Editing a nanobody against an IrrE N-terminal-like domain-containing protein

The target, an IrrE N-terminal-like domain-containing protein from Candidatus Synechococcus spongiarum (possibly one domain of it): MPLATPWQHGYALARSLRHALSYGDSRFDFTAPGQPALHYWETAMPSSRMEGLVSAGGPACAITSQRRETAKRFVLARALGDYIGRSDAGLGILTSMDTARQARSRAFAAELLAPAESLRPRLADQGVNVHDLGQEFDVSTQLINHQITNHGLPQPYSSSAHG

The starting nanobody, numbered sequentially along its chain: QVQLVESGGGLVQVGGSLRLSCVVSGSIPPNSRMGWYRQAPGKRREMVADINSGGSPYYAGSVKGRFTISRDNAKKTSYLQMNNVKPEDTGVYYCRLTGQDSYWGQGTQVTVSS

Computed backbone of the complex, before any changes:
Amino acid sequence: MPLATPWQHGYALARSLRHALSYGDSRFDFTAPGQPALHYWETAMPSSRMEGLVSAGGPACAITSQRRETAKRFVLARALGDYIGRSDAGLGILTSMDTARQARSRAFAAELLAPAESLRPRLADQGVNVHDLGQEFDVSTQLINHQITNHGLPQPYSSSAHG
Amino acid sequence: QVQLVESGGGLVQVGGSLRLSCVVSGSIPPNSRMGWYRQAPGKRREMVADINSGGSPYYAGSVKGRFTISRDNAKKTSYLQMNNVKPEDTGVYYCRLTGQDSYWGQGTQVTVSS
């Protein structure tokens, strides 16, 4: 069996968490009762390349400079994935770098917030577009487009000629 | 197994109010969201509001401040209170249960008249 790529690992972890919490097709809620809490604060970061920090241990905590709701949700999802998926006890630093750890947290966040198998049947419906799905899952259209590309999902509207 | 029954649609004057109800038959899985979508003629079905099992609502920008969603978990019912309605609120309103599986109601017509 080939080794999982960071992306595959991130997706698998997100799917496992959604399954464990019985989310199905539901929008993920960071404050939902009966699940691990992620406490967070908004603050300026020392560098524009540093998008957030994640606690080393104890209660899951994150700090981020993101203020737009969809960007904030993405960084918080990355923080959660880094917190639960790491094998070390150090602080988690979320950056824009293209390292294995950063790729894993980005894939985790994308799949947690906009799961490919929830998007697939919605994209097959006539009349659904990327904007509608972004609103439904409270994520950016950019995130929806990444999921379409990375999972080979049906194209919206431009695919409406199917059928 | 799971069925959604909508009620409360009809004709309402601009600036008026209307309350929609949706009763779910069968089991509601944990972390399920109860929601309302609408579709005007010639337009895509769009989300209006939904609410998680803990009662935290989420609204589309076009209805925030005018509509209120609530749920009664004991009655397995969601409510959409529509206040200060506008002509652009006209459409078929669909109840949705989103969770392990997604379910839709048959829709109820809301028509806003001047």

All structures and binding changes here come from computer predictions, and none is measured.

1. Is the nanobody predicted to bind better with p.Arg33Gln? Yes, better. In CDR1, Arg33 forms a salt bridge with the target's Asp29 but also lies against its like-charged Arg27. Gln33 gives up the bridge, rests on target Ser26 and hydrogen-bonds to the Arg27 backbone, while binder Tyr37 gains a hydrogen bond to target Glu136. Relief from repulsion probably helps, and this design becomes the incumbent.

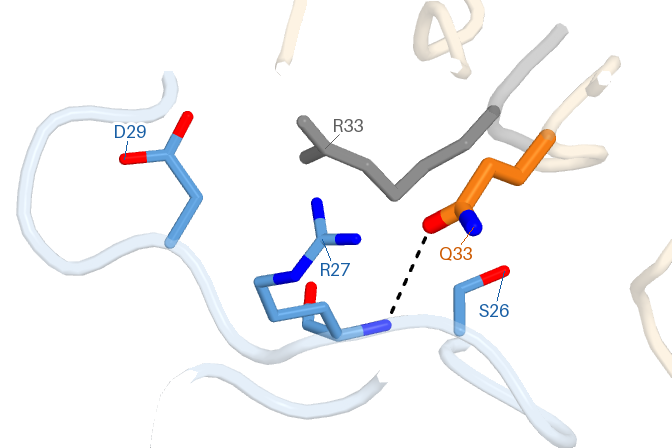
The p.Arg33Gln edit beside target Ser26, Arg27 and Asp29, with the old side chain gray, the new one orange and target residues blue. In every panel, a dashed line is a polar contact in that particular model; a bond that most other predictions lack is treated as absent in the text.

2. Do p.Asp50Tyr and p.Asn52Ser together make the modelled association less stable? Yes, much less. In the incumbent's CDR2, Asp50 pairs with the target's Arg27 and Asn52 hydrogen-bonds to its Asp29. The variant cannot be placed reliably on the target. Removing the acid or shortening the amide could each be responsible, and both edits are dropped.

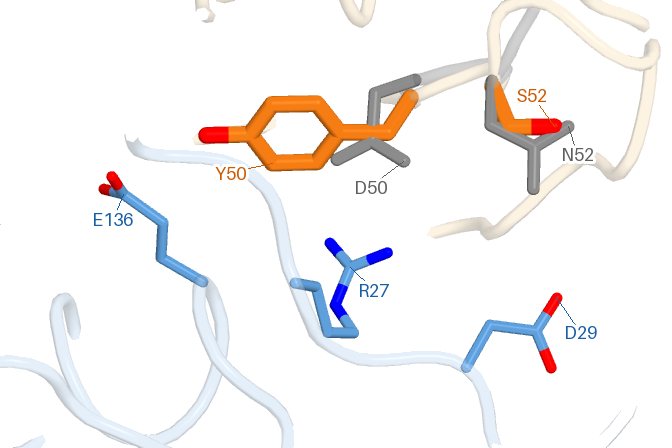
The p.Asp50Tyr and p.Asn52Ser variant laid onto the incumbent's pose, near target Arg27, Asp29 and Glu136.

3. With p.Tyr58Asn and p.Ser102Asn, the design is predicted to outbind the incumbent: agree or disagree? Agree, it binds better. In CDR2, Asn58 keeps the tyrosine's contact with target Arg27 and its hydrogen bond to the Gln135 backbone, but leaves Asp138. In CDR3, Asn102 hydrogen-bonds to target Asp25, as serine does. Binder Tyr37 and Met47 settle against target Glu136, and binder Gln100 against target Ser22. This wider fit may explain the gain, and both edits carry forward.

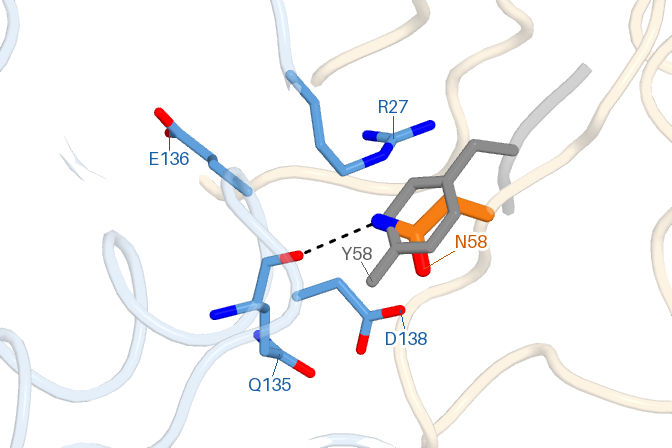
The p.Tyr58Asn edit with target Arg27, Gln135, Glu136 and Asp138.

4. Does predicted binding improve with p.Asn31Arg and p.Asn58Arg? Yes, it improves. In CDR1, Arg31 preserves the asparagine's contacts with target Leu21, Tyr23 and Ser26, adds one with Ser22, and reaches far enough to hydrogen-bond to Gln35 and the Pro33 backbone. Arg58, though near the target's positive Arg27, gains a salt bridge to Asp138 and a hydrogen bond to the Glu136 backbone. Binder Tyr37 and Met47 let go of that glutamate. Either arginine could drive the gain, and both join the incumbent.

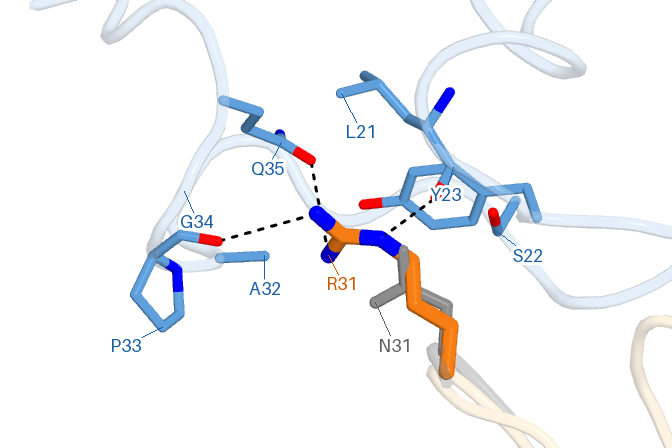
The p.Asn31Arg edit among target Leu21, Ser22, Tyr23, Pro33 and Gln35.

5. Is the complex expected to lose stability with p.Arg31Leu and p.Asn102Leu? Yes, a great deal. No trustworthy binding arrangement emerges. Leucine's side chain cannot supply the hydrogen bonds that Arg31 makes to target Leu21, Pro33 and Gln35, or that Asn102 makes to target Asp25. Either loss could matter, and the incumbent stays.

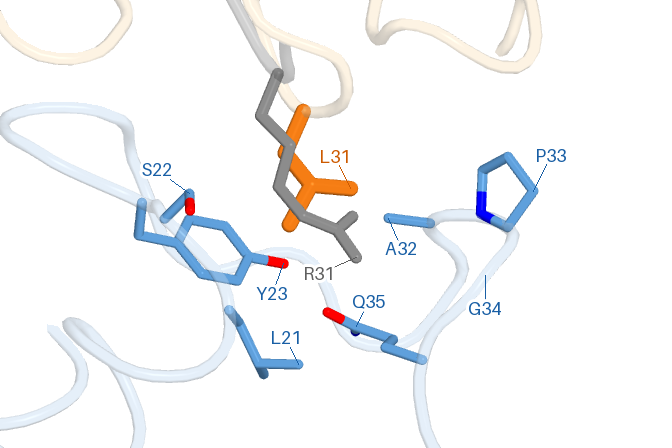
The p.Arg31Leu edit with target Leu21, Ser22, Tyr23, Pro33 and Gln35.

6. The design with p.Arg31Ser and p.Gly99Arg is a better predicted binder: true or false? False, it is far worse. Ser31 makes no lasting contact. In CDR3, Arg99 takes up part of Arg31's site, touching target Tyr23 and hydrogen-bonding to the Leu21 and Ser22 backbones. But the pose shifts, and target Asp25 loses its contacts with binder positions 98, 99 and 102. Moving the arginine apparently cannot reproduce the fit, so neither edit is kept.

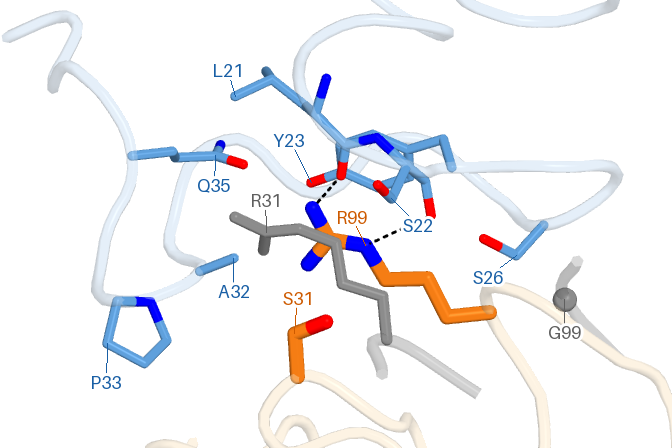
The p.Arg31Ser and p.Gly99Arg edits near target Leu21, Ser22, Tyr23 and Ser26.

7. Should binding be better, in the model, with p.Gln33Trp and p.Arg96Gly? No, far worse. Tryptophan brings a bulky ring to where Gln33 fits against target Ser26 and Arg27, while glycine removes the salt bridge from CDR3's Arg96 to target Glu136. The variant's placement is too uncertain to tell which matters more. The incumbent stands.

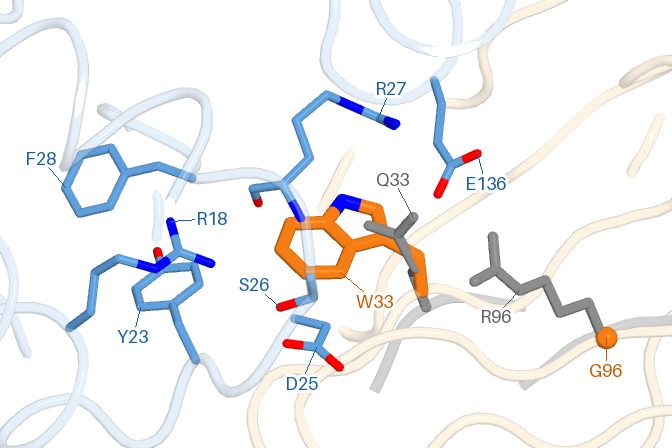
The p.Gln33Trp and p.Arg96Gly variant laid onto the incumbent's pose, near target Ser26, Arg27 and Glu136.

8. Do p.Thr98Tyr and p.Gln100Ser in CDR3 destabilize the predicted complex? Yes, greatly. Thr98 rests on target Asp25, and Tyr98 extends that contact to Ser26 and Glu136. However, Ser100 loses the glutamine's hold on target Ser22 and only grazes Asp25, while binder Asn102 comes away from Asp25 altogether. The larger footprint at 98 seems not to repay these losses, and both edits are discarded.

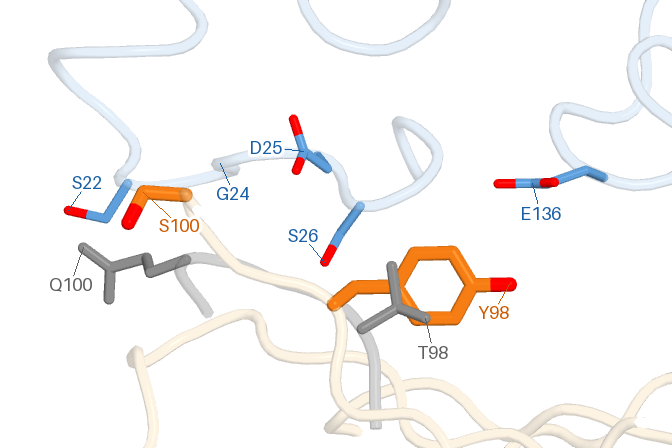
The p.Thr98Tyr and p.Gln100Ser edits with target Ser22, Asp25, Ser26 and Glu136.

9. On its own, p.Gln100Tyr gives a better predicted binder than the incumbent: agree or disagree? Disagree, it binds worse. The ring leaves target Ser22 and merely brushes Asp25. Binder Thr98 gains a backbone hydrogen bond to target Ser26, but binder Asn102 sits less snugly on Asp25. Glutamine's flexible, polar arm may suit this loop better, and it stays.

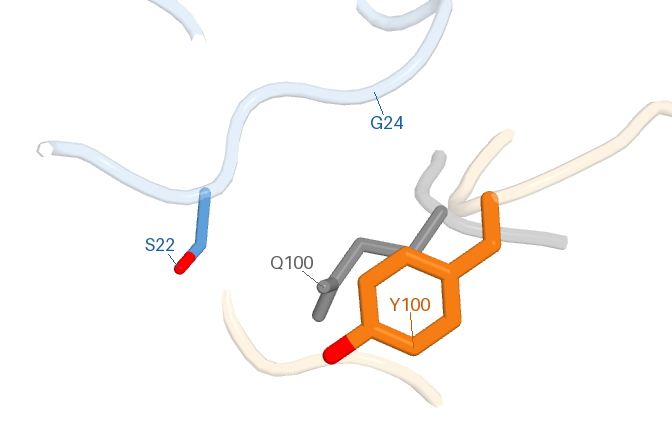
The p.Gln100Tyr edit beside target Ser22 and Gly24.

10. Is the target predicted to be bound better with p.Arg31Ile and p.Arg58Lys? No, worse. Ile31 retains only the contact with target Tyr23. Lys58 keeps the salt bridge to target Asp138 but loses the hydrogen bonds to the Gln135 and Glu136 backbones. Binder Gln100 also leaves target Ser22. The missing hydrogen bonds are a likely cost, though the edits cannot be separated, and both arginines remain.

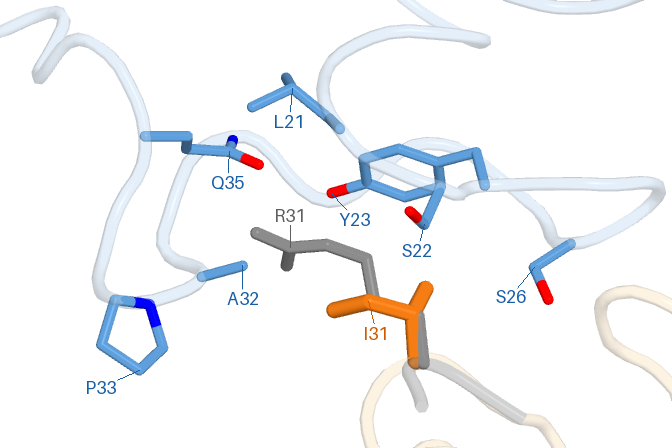
The p.Arg31Ile edit among target Leu21, Tyr23, Ser26, Pro33 and Gln35.

11. Does p.Arg96Lys make the computed association less stable? Yes, it does. Lys96 is still near the target's like-charged Arg122 but no longer forms the salt bridge to Glu136. Positive charge alone seems insufficient, perhaps because the bridge needs arginine's longer reach and forked tip. Arg96 is retained.

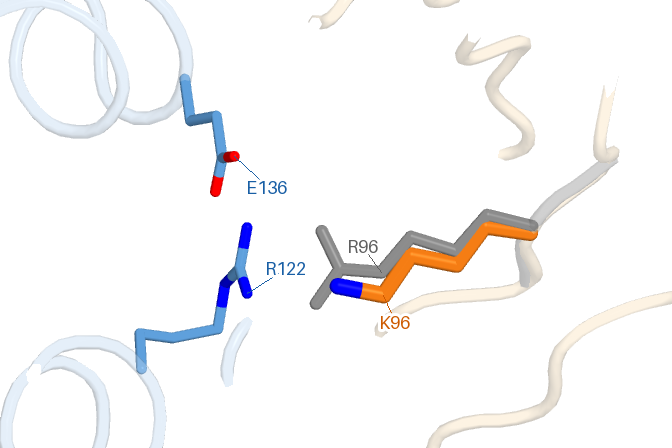
The p.Arg96Lys edit with target Arg122 and Glu136.

12. The p.Asn102Ile design is expected to bind better than the incumbent: true or false? False, it binds far worse. Asn102 lies against target Asp25 and hydrogen-bonds to it, whereas Ile102 ends up by target Glu69 and Asp138 in a different pose. Serine and asparagine can both donate a hydrogen bond to Asp25, and isoleucine's side chain cannot, which suggests that this bond helps orient the nanobody. The edit is dropped.

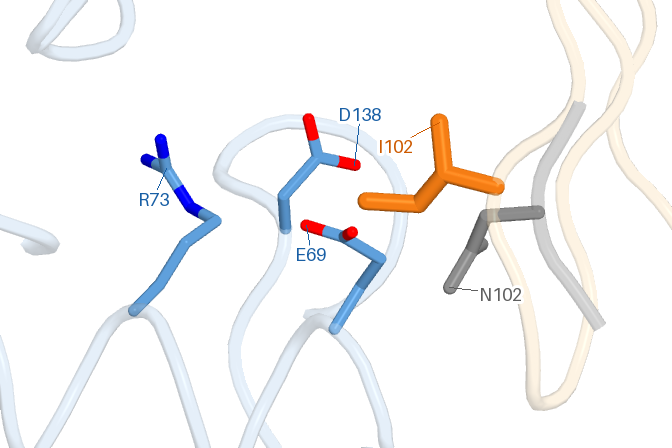
The p.Asn102Ile edit near target Glu69, Arg73 and Asp138, with the old binder laid onto the new pose.

13. Does the nanobody's predicted binding improve with p.Gly99Leu? No, it is far worse. Gly99 hydrogen-bonds to target Asp25 backbone to backbone, and with leucine no dependable pose is found. Since that bond also vanishes in the Arg99 design, the close approach may require glycine's small size or backbone freedom. Glycine stays.

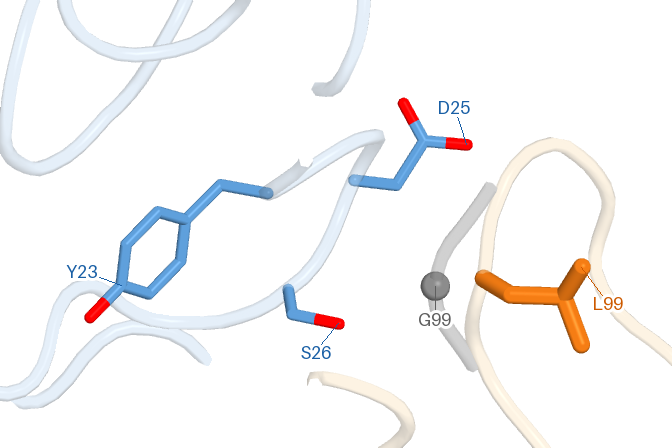
The p.Gly99Leu edit beside target Tyr23, Asp25 and Ser26.

14. Is the modelled association less stable with p.Arg96Val? Yes, much less. Short, nonpolar Val96 gives up the salt bridge to target Glu136 and has no persistent partner. Binder Gln33, Arg44 and Asn102 also lose contacts, with target Ser26, Gly127 and Asp25 respectively. The bridge appears to be worth more than any relief from the charge of target Arg122, and the incumbent holds.

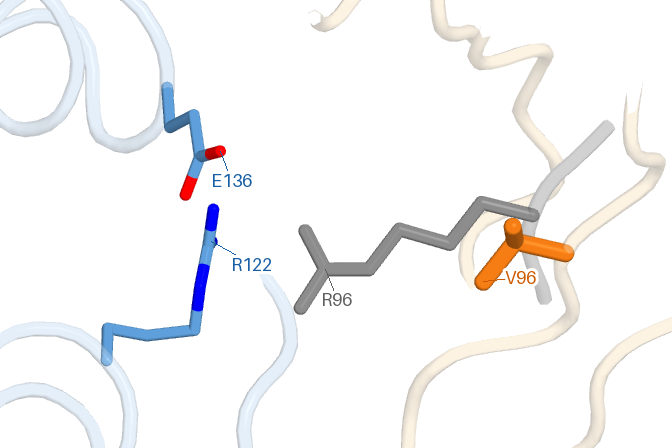
The p.Arg96Val edit with target Arg122 and Glu136.

15. With p.Arg31Asn and p.Gln100Lys, predicted binding beats the incumbent's: agree or disagree? Disagree, it is far worse. Asn31 keeps its original contacts with target Leu21, Tyr23 and Ser26, but lacks arginine's reach to Ser22, Pro33 and Gln35. Lys100 leaves target Ser22 and only skims Tyr23 and Gly24. Both edits thin the hold on this loop, which may account for the drop, and neither is kept.

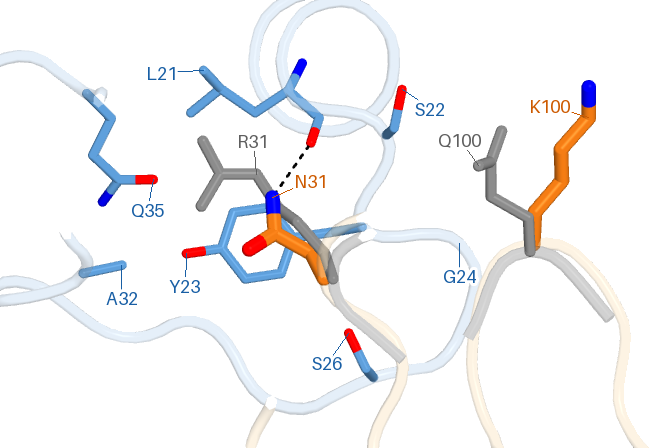
The p.Arg31Asn and p.Gln100Lys edits near target Leu21, Ser22, Tyr23, Gly24 and Gln35.

16. Is binding predicted to be better with p.Arg58His and p.Thr98Leu? No, about the same. His58 still touches target Arg27 and Asp138 and hydrogen-bonds to the Gln135 backbone. It loses the salt bridge and the bond to the Glu136 backbone, but also the like-charge pairing with Arg27. Leu98 adds target Ser26 to threonine's contact with Asp25. Gains and losses may cancel, and the incumbent stays.

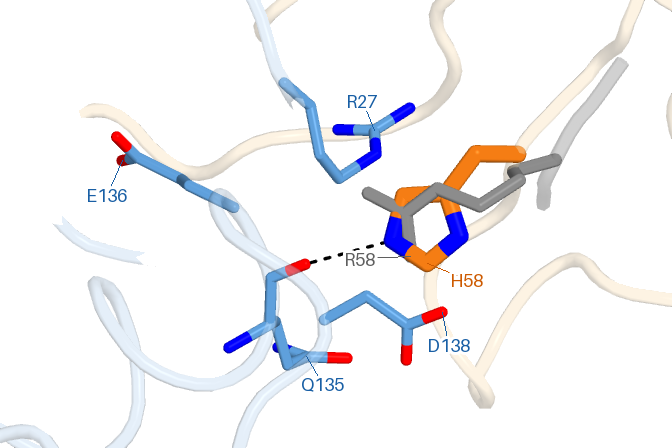
The p.Arg58His edit with target Arg27, Gln135, Glu136 and Asp138.

The best overall is design 4, which differs from the start by p.Asn31Arg, p.Arg33Gln, p.Tyr58Arg and p.Ser102Asn. It is predicted to bind far better than the starting nanobody, with a confidently modelled interface.

Its sequence: QVQLVESGGGLVQVGGSLRLSCVVSGSIPPRSQMGWYRQAPGKRREMVADINSGGSPRYAGSVKGRFTISRDNAKKTSYLQMNNVKPEDTGVYYCRLTGQDNYWGQGTQVTVSS

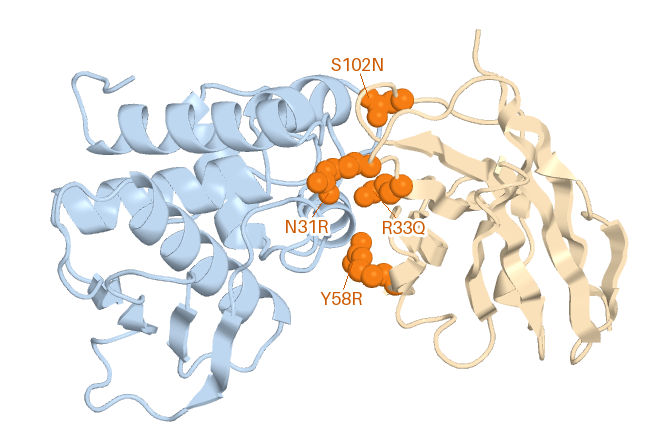
The whole final complex, with the target pale blue, the binder pale orange and side chains that differ from the start as orange spheres.

The predictions favor a binder that grips the target's Leu21 to Gln35 stretch with hydrogen bonds, many to its backbone. That means a long arginine at binder position 31, a neutral glutamine at 33, glutamine at 100 against target Ser22, and glycine at 99 with a hydrogen-bond donor such as asparagine at 102, both facing target Asp25. Binder Asp50 and Asn52, changed only as a pair, complement target Arg27 and Asp29.

On the target's helical side, the predictions favor arginine at binder position 96 to pair with Glu136. Framework Arg44 bridges to target Asp132, though it is never varied. Positions 58 and 98 look more forgiving, since histidine and leucine together do about as well as arginine and threonine. The changes to avoid are a positive charge at 33, a bulky side chain at 99, a hydrophobic one at 102, and shorter replacements for Arg31 or Arg96, including lysine at 96.